Designing a minibinder against acyl-coenzyme A thioesterase 13

The target is acyl-coenzyme A thioesterase 13 from Sapindales.

Target sequence: MRMKEDDDALQASIKMLERTSKGVECSELEAITFQGIQAVELRTGFLRCYFVIPIHAADQDGNWHAGAIATLIDGLGALTVNSFTGKSKASVDLTISLYYSAKIQEEVEIEAKVVGSRGKLTSVLVEVKRKGNGELIALGKNWMTSKL

Starting binder: HDDDVDELLEHLEDAARRFGFRLEIENFDPGRRSYELALRSDDRTIHLRVDNPDPDRITVRVEFSGDVDEDIADLAREVRRAIFRLFFIDLN

In silico complex, binder last:
Amino acid sequence: MRMKEDDDALQASIKMLERTSKGVECSELEAITFQGIQAVELRTGFLRCYFVIPIHAADQDGNWHAGAIATLIDGLGALTVNSFTGKSKASVDLTISLYYSAKIQEEVEIEAKVVGSRGKLTSVLVEVKRKGNGELIALGKNWMTSKL
Amino acid sequence: HDDDVDELLEHLEDAARRFGFRLEIENFDPGRRSYELALRSDDRTIHLRVDNPDPDRITVRVEFSGDVDEDIADLAREVRRAIFRLFFIDLN
Repeated sequence: MRMKEDDDALQASIKMLERTSKGVECSELEAITFQGIQAVELRTGFLRCYFVIPIHAADQDGNWHAGAIATLIDGLGALTVNSFTGKSKASVDLTISLYYSAKIQEEVEIEAKVVGSRGKLTSVLVEVKRKGNGELIALGKNWMTSKL
Repeated sequence: HDDDVDELLEHLEDAARRFGFRLEIENFDPGRRSYELALRSDDRTIHLRVDNPDPDRITVRVEFSGDVDEDIADLAREVRRAIFRLFFIDLN
């Protein structure tokens, strides 16, 4: 029973990420933001992705648009929490910090993991790192209301 | 400055209205990039705080409190999307 519910939640998150990476059943912003994202590891409460920054997510200077970074962090954090809780939850406290820029067509590694659960709240940490040197480009911390 | 803030409030108000809430300003400190708003309906109040206090780090915090439960997930997402669109447009 418990293992089946955990596996069902994980499979739903896998399918949602696959659809979103291909621009299916998602908003136009999600399609542009998540284009081509590849899960390297996805398990309950943990996600690691490789992501080549798409051309359409650039600002006027050819840098990865900060709004796209924030949208990606928000979405991947929520997906990771959903793999843990089995249901979509509302974010009640989201903090996003941007430390460095990255150019379109560069590759980043994104890691999202559930780091805590307290009452109705589940906490996820999302790290975006430049793949070549591990430089921390951005960090997201999200508390989402959840029922376990 | 004023035009950017008015545009943000307009988009937040539009998002709130679509879900049956009206937007009210509780505290507005553009000098500290700190905004406290309320989303009100007949029997619910949800407080929204948006902070962008460190321009050099470009940190944005979005917090909802009050009558928050999973049933406002869509509203919260729409409000967050409006904030990200507007705050980050000015950075690029």

Every structure described here, and every gain, loss or tie, is computed rather than measured.

Do leucine in place of the binder's Val60, lysine in place of Arg61 and lysine in place of Ala76 compromise binding? Yes, severely, by prediction. In the parent, meaning the best design so far, strand residue Val60 makes a backbone hydrogen bond with target Ile96, and Arg61 forms a salt bridge with target Asp93. Ala76, on the second helix, grazes target Ser91. The mutant cannot be placed reliably, and no single swap can be blamed.

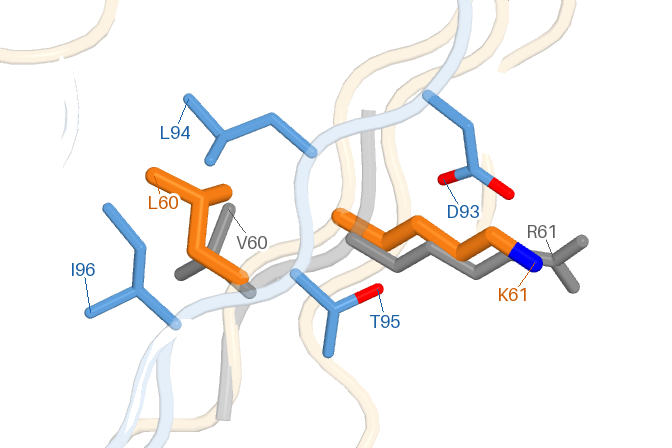
Leucine in place of Val60 and lysine in place of Arg61 near target Asp93 and Ile96, with old side chains gray, new ones orange and target residues blue. Throughout, dashed lines are the polar contacts of just the one model drawn; some don't hold up in repeat predictions, and the text doesn't count them.

Do glutamate in place of Arg85 and histidine in place of Phe88 leave binding intact? No, predicted binding suffers. On the parent's second helix, Arg85 brushes target Leu29, while Phe88 rests against target Ala66, Gly67, Ala70 and Leu98. The more polar histidine may suit that nonpolar patch less well, but the mutant's position is too uncertain to tell.

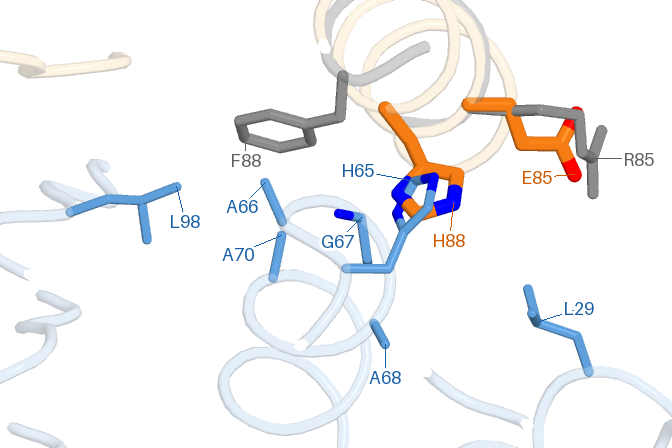
Histidine in place of Phe88 and glutamate in place of Arg85, overlaid on the parent's pose near target Leu29, Ala66 and Leu98.

Is the mutant with histidine in place of Ile58, methionine in place of Glu63 and lysine in place of Glu70 a stronger binder? No, it is modelled as weaker. On the strand, His58 keeps the backbone bond to target Leu98 but loses isoleucine's packing, while Met63 removes a like charge beside target Asp93. On the helix, Lys70 gives up a salt bridge to target Lys89. The binder shifts, and the losses apparently outweigh any relief from repulsion.

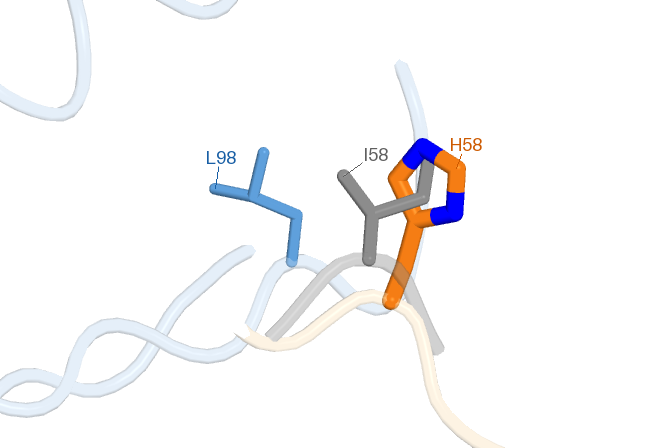
Histidine in place of Ile58 beside target Leu98.

With valine in place of Phe64 and glutamine in place of Arg80, would the binder lose grip? No, its expected grip stays about the same. Strand position 64 loses its backbone bond to target Val92, and helix position 80 trades a salt bridge with target Asp74 for a hydrogen bond. The binder moves, and fresh strand packing against target Val92, Leu94 and Thr95 may compensate. Neither swap is kept.

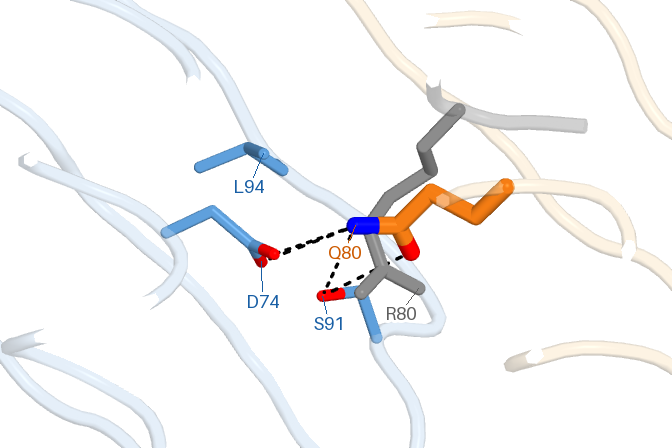
Glutamine in place of Arg80 near target Asp74 and Ser91.

Are glutamate in place of Ala76 and glutamate in place of Phe84 a gain or a loss? A large predicted loss. Helix residue Phe84 lies against target Ala70, Asp74, Leu94 and Ile96. Burying a negative charge among nonpolar groups and beside an aspartate is probably costly, though Glu76 may contribute and no dependable complex emerges.

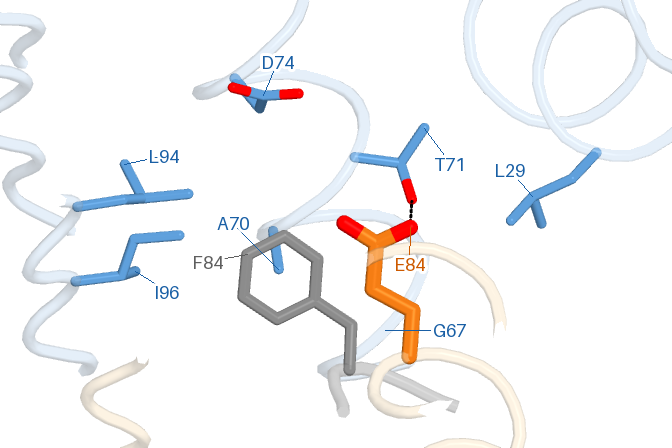
Glutamate in place of Phe84 among target Ala70, Asp74, Leu94 and Ile96.

Do proline in place of Val62 and lysine in place of Arg81 compromise binding? No, the prediction roughly matches the parent, which stays. Proline, lacking an amide hydrogen, loses the strand's backbone bond to target Leu94 but leans on target Val92. On the helix, Lys81 preserves the salt bridge to target Glu30 without arginine's packing against target Thr71.

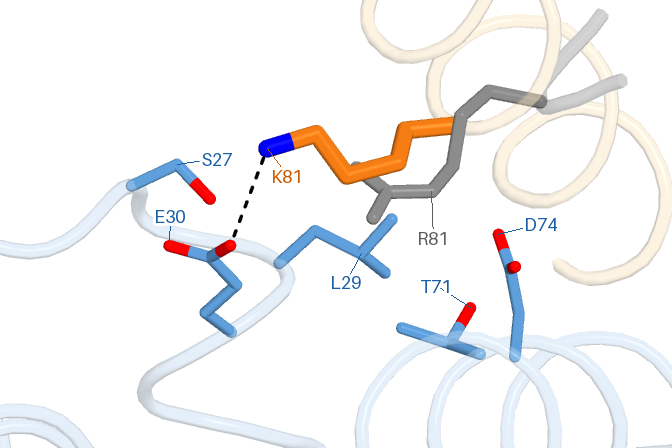
Lysine in place of Arg81 near target Glu30 and Thr71.

Do phenylalanine in place of His11 and glutamate in place of Phe88 leave binding intact? Yes, and predicted binding improves greatly. Position 11, on the first helix, has no lasting target contact before or after. Glu88 lies against target His65 and Gly67 and hydrogen bonds to the backbone of target Ala68, suggesting that a carboxylate suits this spot. Binder Val60 and Phe64 also gain packing. Neither swap is tested alone, and both enter the new parent.

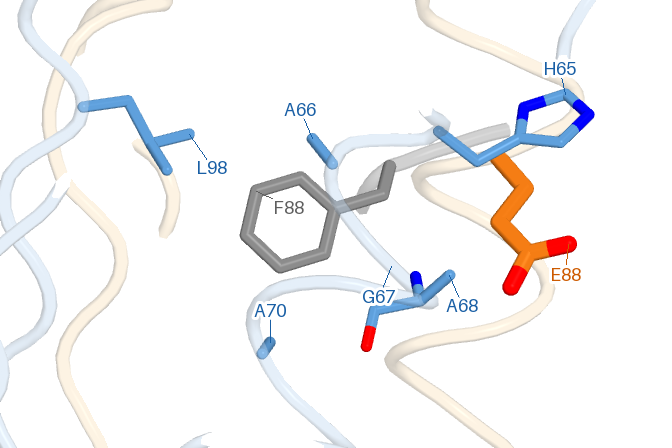
Glutamate in place of Phe88 near target His65, Gly67 and Ala68.

Does threonine in place of Ile58, with methionine in place of Arg81, make a stronger binder? No, a far weaker one in the model. Uncharged Met81 meets target Leu29 but forfeits salt bridges to target Glu30 and Asp74. The strand also slips by two residues: position 58 pairs with target Ile96 in the current parent, but returns to its original partner, target Leu98. Either change could explain the loss.

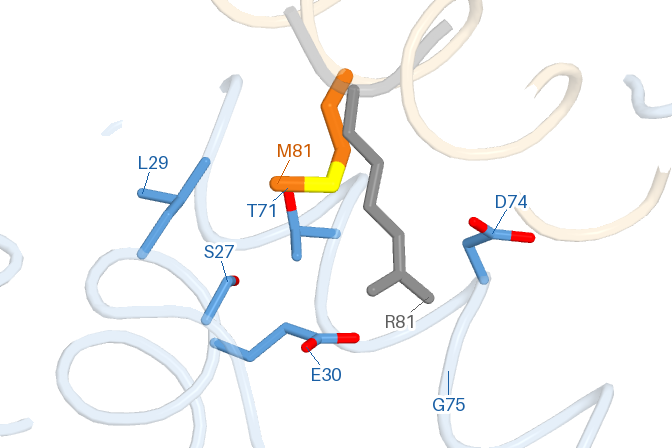
Methionine in place of Arg81 near target Leu29, Glu30 and Asp74.

Would alanine in place of Gly66 and lysine in place of Arg77 loosen the grip? No, the computed grip is about the same, and the parent stays. Loop position 66 has no steady target contact either way, and helix position 77 merely skims target Glu30 instead of Asp74. Binder Asp67 gains contact with target Leu148, while Glu88 loses its bond to target Ala68.

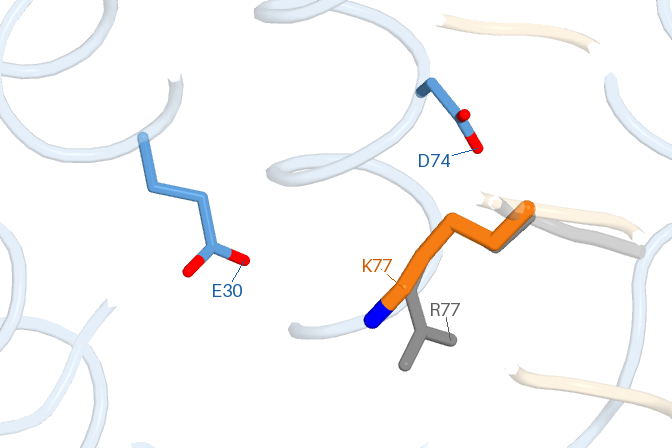
Lysine in place of Arg77 near target Glu30 and Asp74.

Do asparagine in place of Arg80 and leucine in place of Phe84 amount to a gain or a loss? A heavy loss is predicted, with no trustworthy binding position. The parent's Arg80 pairs with target Asp74, and its Phe84 covers target Gly67 and Ala70. The smaller replacements may fall short of these partners.

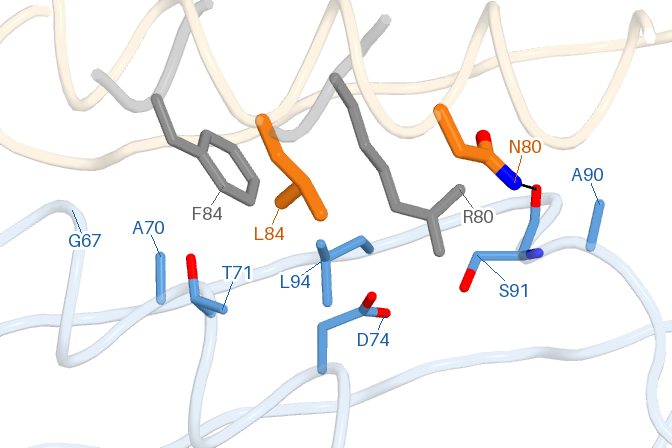
Leucine in place of Phe84 and asparagine in place of Arg80 near target Gly67, Ala70 and Asp74.

Do alanine in place of Glu7 and glycine in place of Pro55 compromise binding? No, they improve it in the model, and both carry forward. Position 7, on the first helix, makes no persistent target contact, and loop position 55 only grazes target Leu98 with either residue. The contacts do not explain this gain.

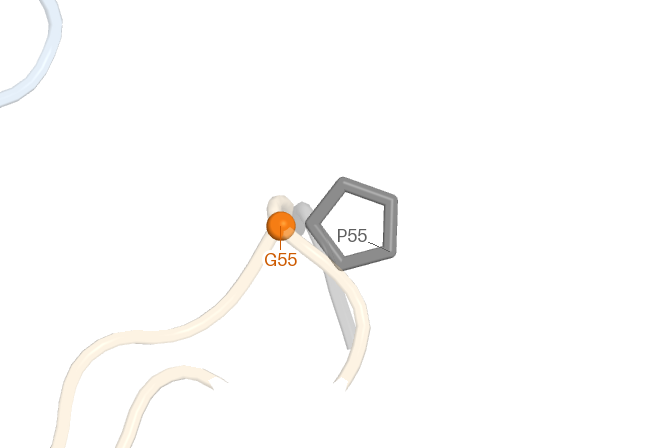
Glycine in place of Pro55, with no target residue close enough to draw.

Do glutamate in place of Asp69, lysine in place of Arg81 and asparagine in place of Glu88 leave binding intact? No, predicted binding falls sharply. The binder shifts and all three positions disengage: loop residue 69 from target Lys147, residue 81 from target Glu30, Thr71 and Asp74, and residue 88 from target His65, Gly67 and Ala68. Lys81 is tolerated in an earlier mutant, so its companions or the changed parent may matter.

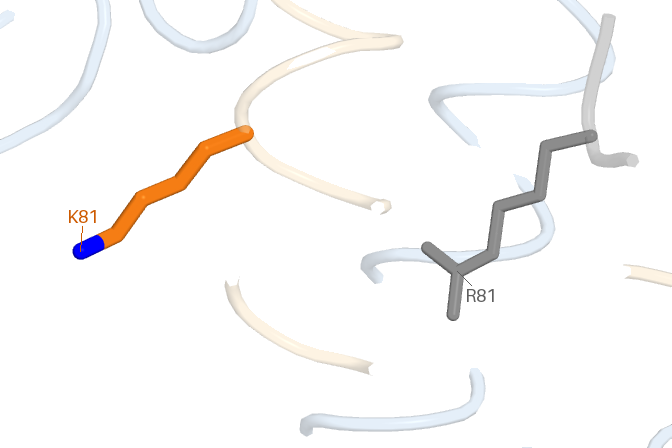
Lysine in place of Arg81, with the parent overlaid on the new pose and no target residue near enough to draw.

Is the binder stronger with glutamate in place of Arg80 and glutamine in place of Arg85? No, it is predicted to be much weaker and finds no convincing fit. The parent's Arg80 bonds with target Asp74 and Ser91, and its Arg85 rests on target Leu29. Reversing the charge that faces the aspartate plausibly turns attraction into repulsion, although Gln85 may share the blame.

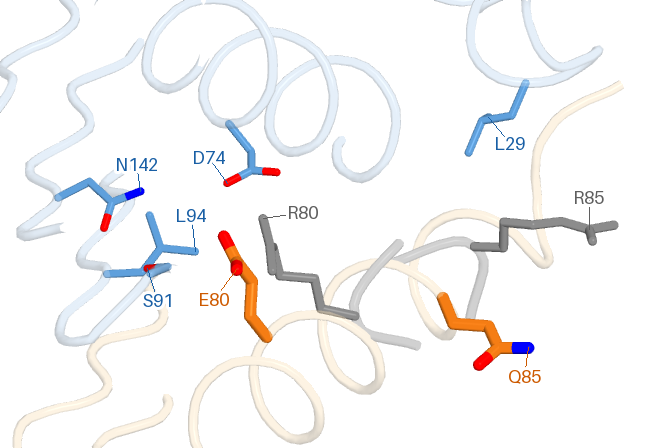
Glutamate in place of Arg80 and glutamine in place of Arg85 near target Leu29, Asp74 and Ser91.

With methionine in place of Val62 and lysine in place of Phe87, would the binder lose grip? Yes, its modelled grip loosens greatly. In the parent, Val62 pairs with the backbone of target Val92, and helix residue Phe87 lightly touches target Gly67. Added bulk on the strand or charge on the helix might interfere, but without a reliable complex the cause stays open.

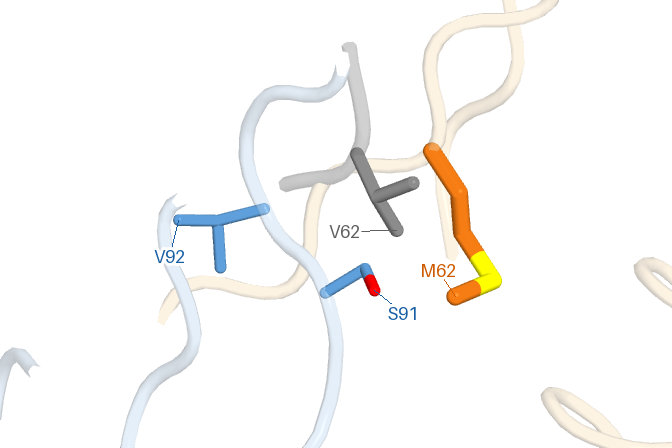
Methionine in place of Val62, overlaid on the parent's pose beside target Ser91 and Val92.

Are alanine in place of Asp56, lysine in place of Glu70 and glutamine in place of Arg81 a gain or a loss? The prediction is a wash, so none is kept. Loop position 56 retains its backbone bond to target Leu98, and position 70 brushes target Ser88 instead of Lys147. Gln81 loses both salt bridges but still touches target Thr71 and hydrogen bonds to target Asp74. Binder Arg77 takes over the bridge to target Glu30, perhaps compensating.

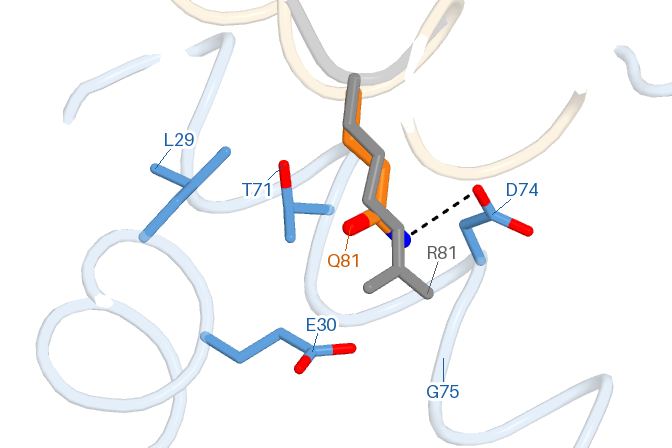
Glutamine in place of Arg81 near target Glu30, Thr71 and Asp74.

Do arginine in place of Asp56, threonine in place of Val62 and proline in place of Val68 compromise binding? No, they bring a predicted improvement, and all are kept. Positions 56 and 62 retain their backbone bonds to target Leu98 and Val92. Where Val68 makes only glancing contacts, Pro68 nestles against target Ala90 and Thr145 and bonds to the backbone of target Lys147. Binder Asp67 gains a salt bridge to target Lys120, though Arg80 loses its bond to target Ser91. Proline may steady this loop, but its effect is not isolated.

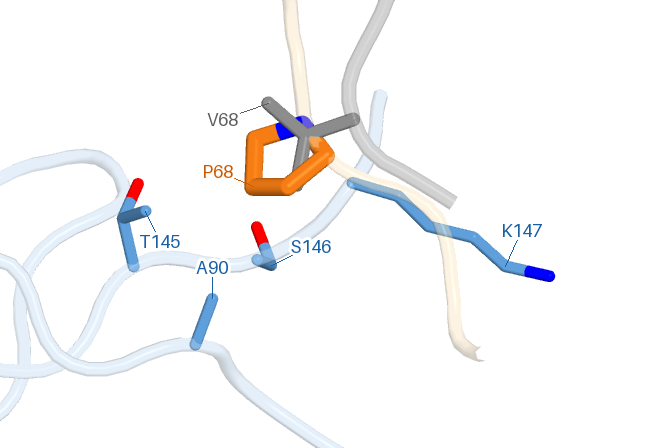
Proline in place of Val68 near target Ala90, Thr145 and Lys147.

This last mutant is the best design overall, predicted to bind far better than the start: HDDDVDALLEFLEDAARRFGFRLEIENFDPGRRSYELALRSDDRTIHLRVDNPDGRRITVRTEFSGDPDEDIADLAREVRRAIFRLFEIDLN

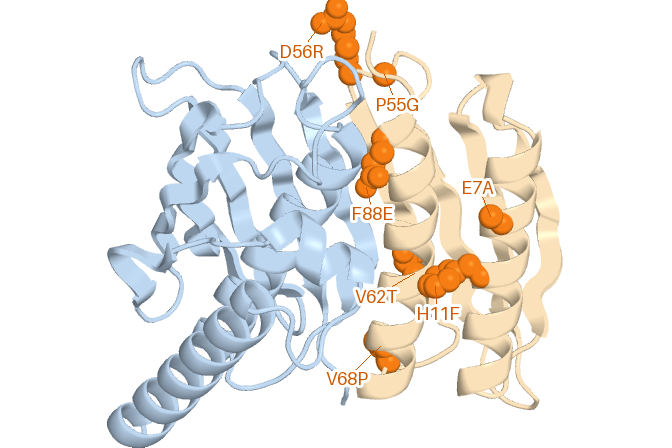
The final complex, with the target pale blue, the binder pale orange and side chains that differ from the start as orange spheres.

What does this target want from a binder? The predictions favor backbone pairing from binder positions 56, 58, 60 and 62 to target Leu98, Ile96, Leu94 and Val92. Position 56 accepts varied side chains, while the best design has branched ones at the other three, with Arg61 meeting target Asp93 and Phe64 covering target Ala90 and Val92. Asp67 and Pro68 extend the interface through the binder's loop.

On the binder's helix, the predictions favor arginines at 80 and 81 facing target Asp74 and Glu30, with glutamine tolerated at either in mutants that keep a hydrogen bond to the aspartate. They also favor an aromatic ring at 84, arginine at 85 and glutamate at 88, beside target His65. They discourage acidic residues at 80 or 84, shortening both together, and losing the polar contacts at 81. Because every mutant combines swaps, these preferences remain inferences.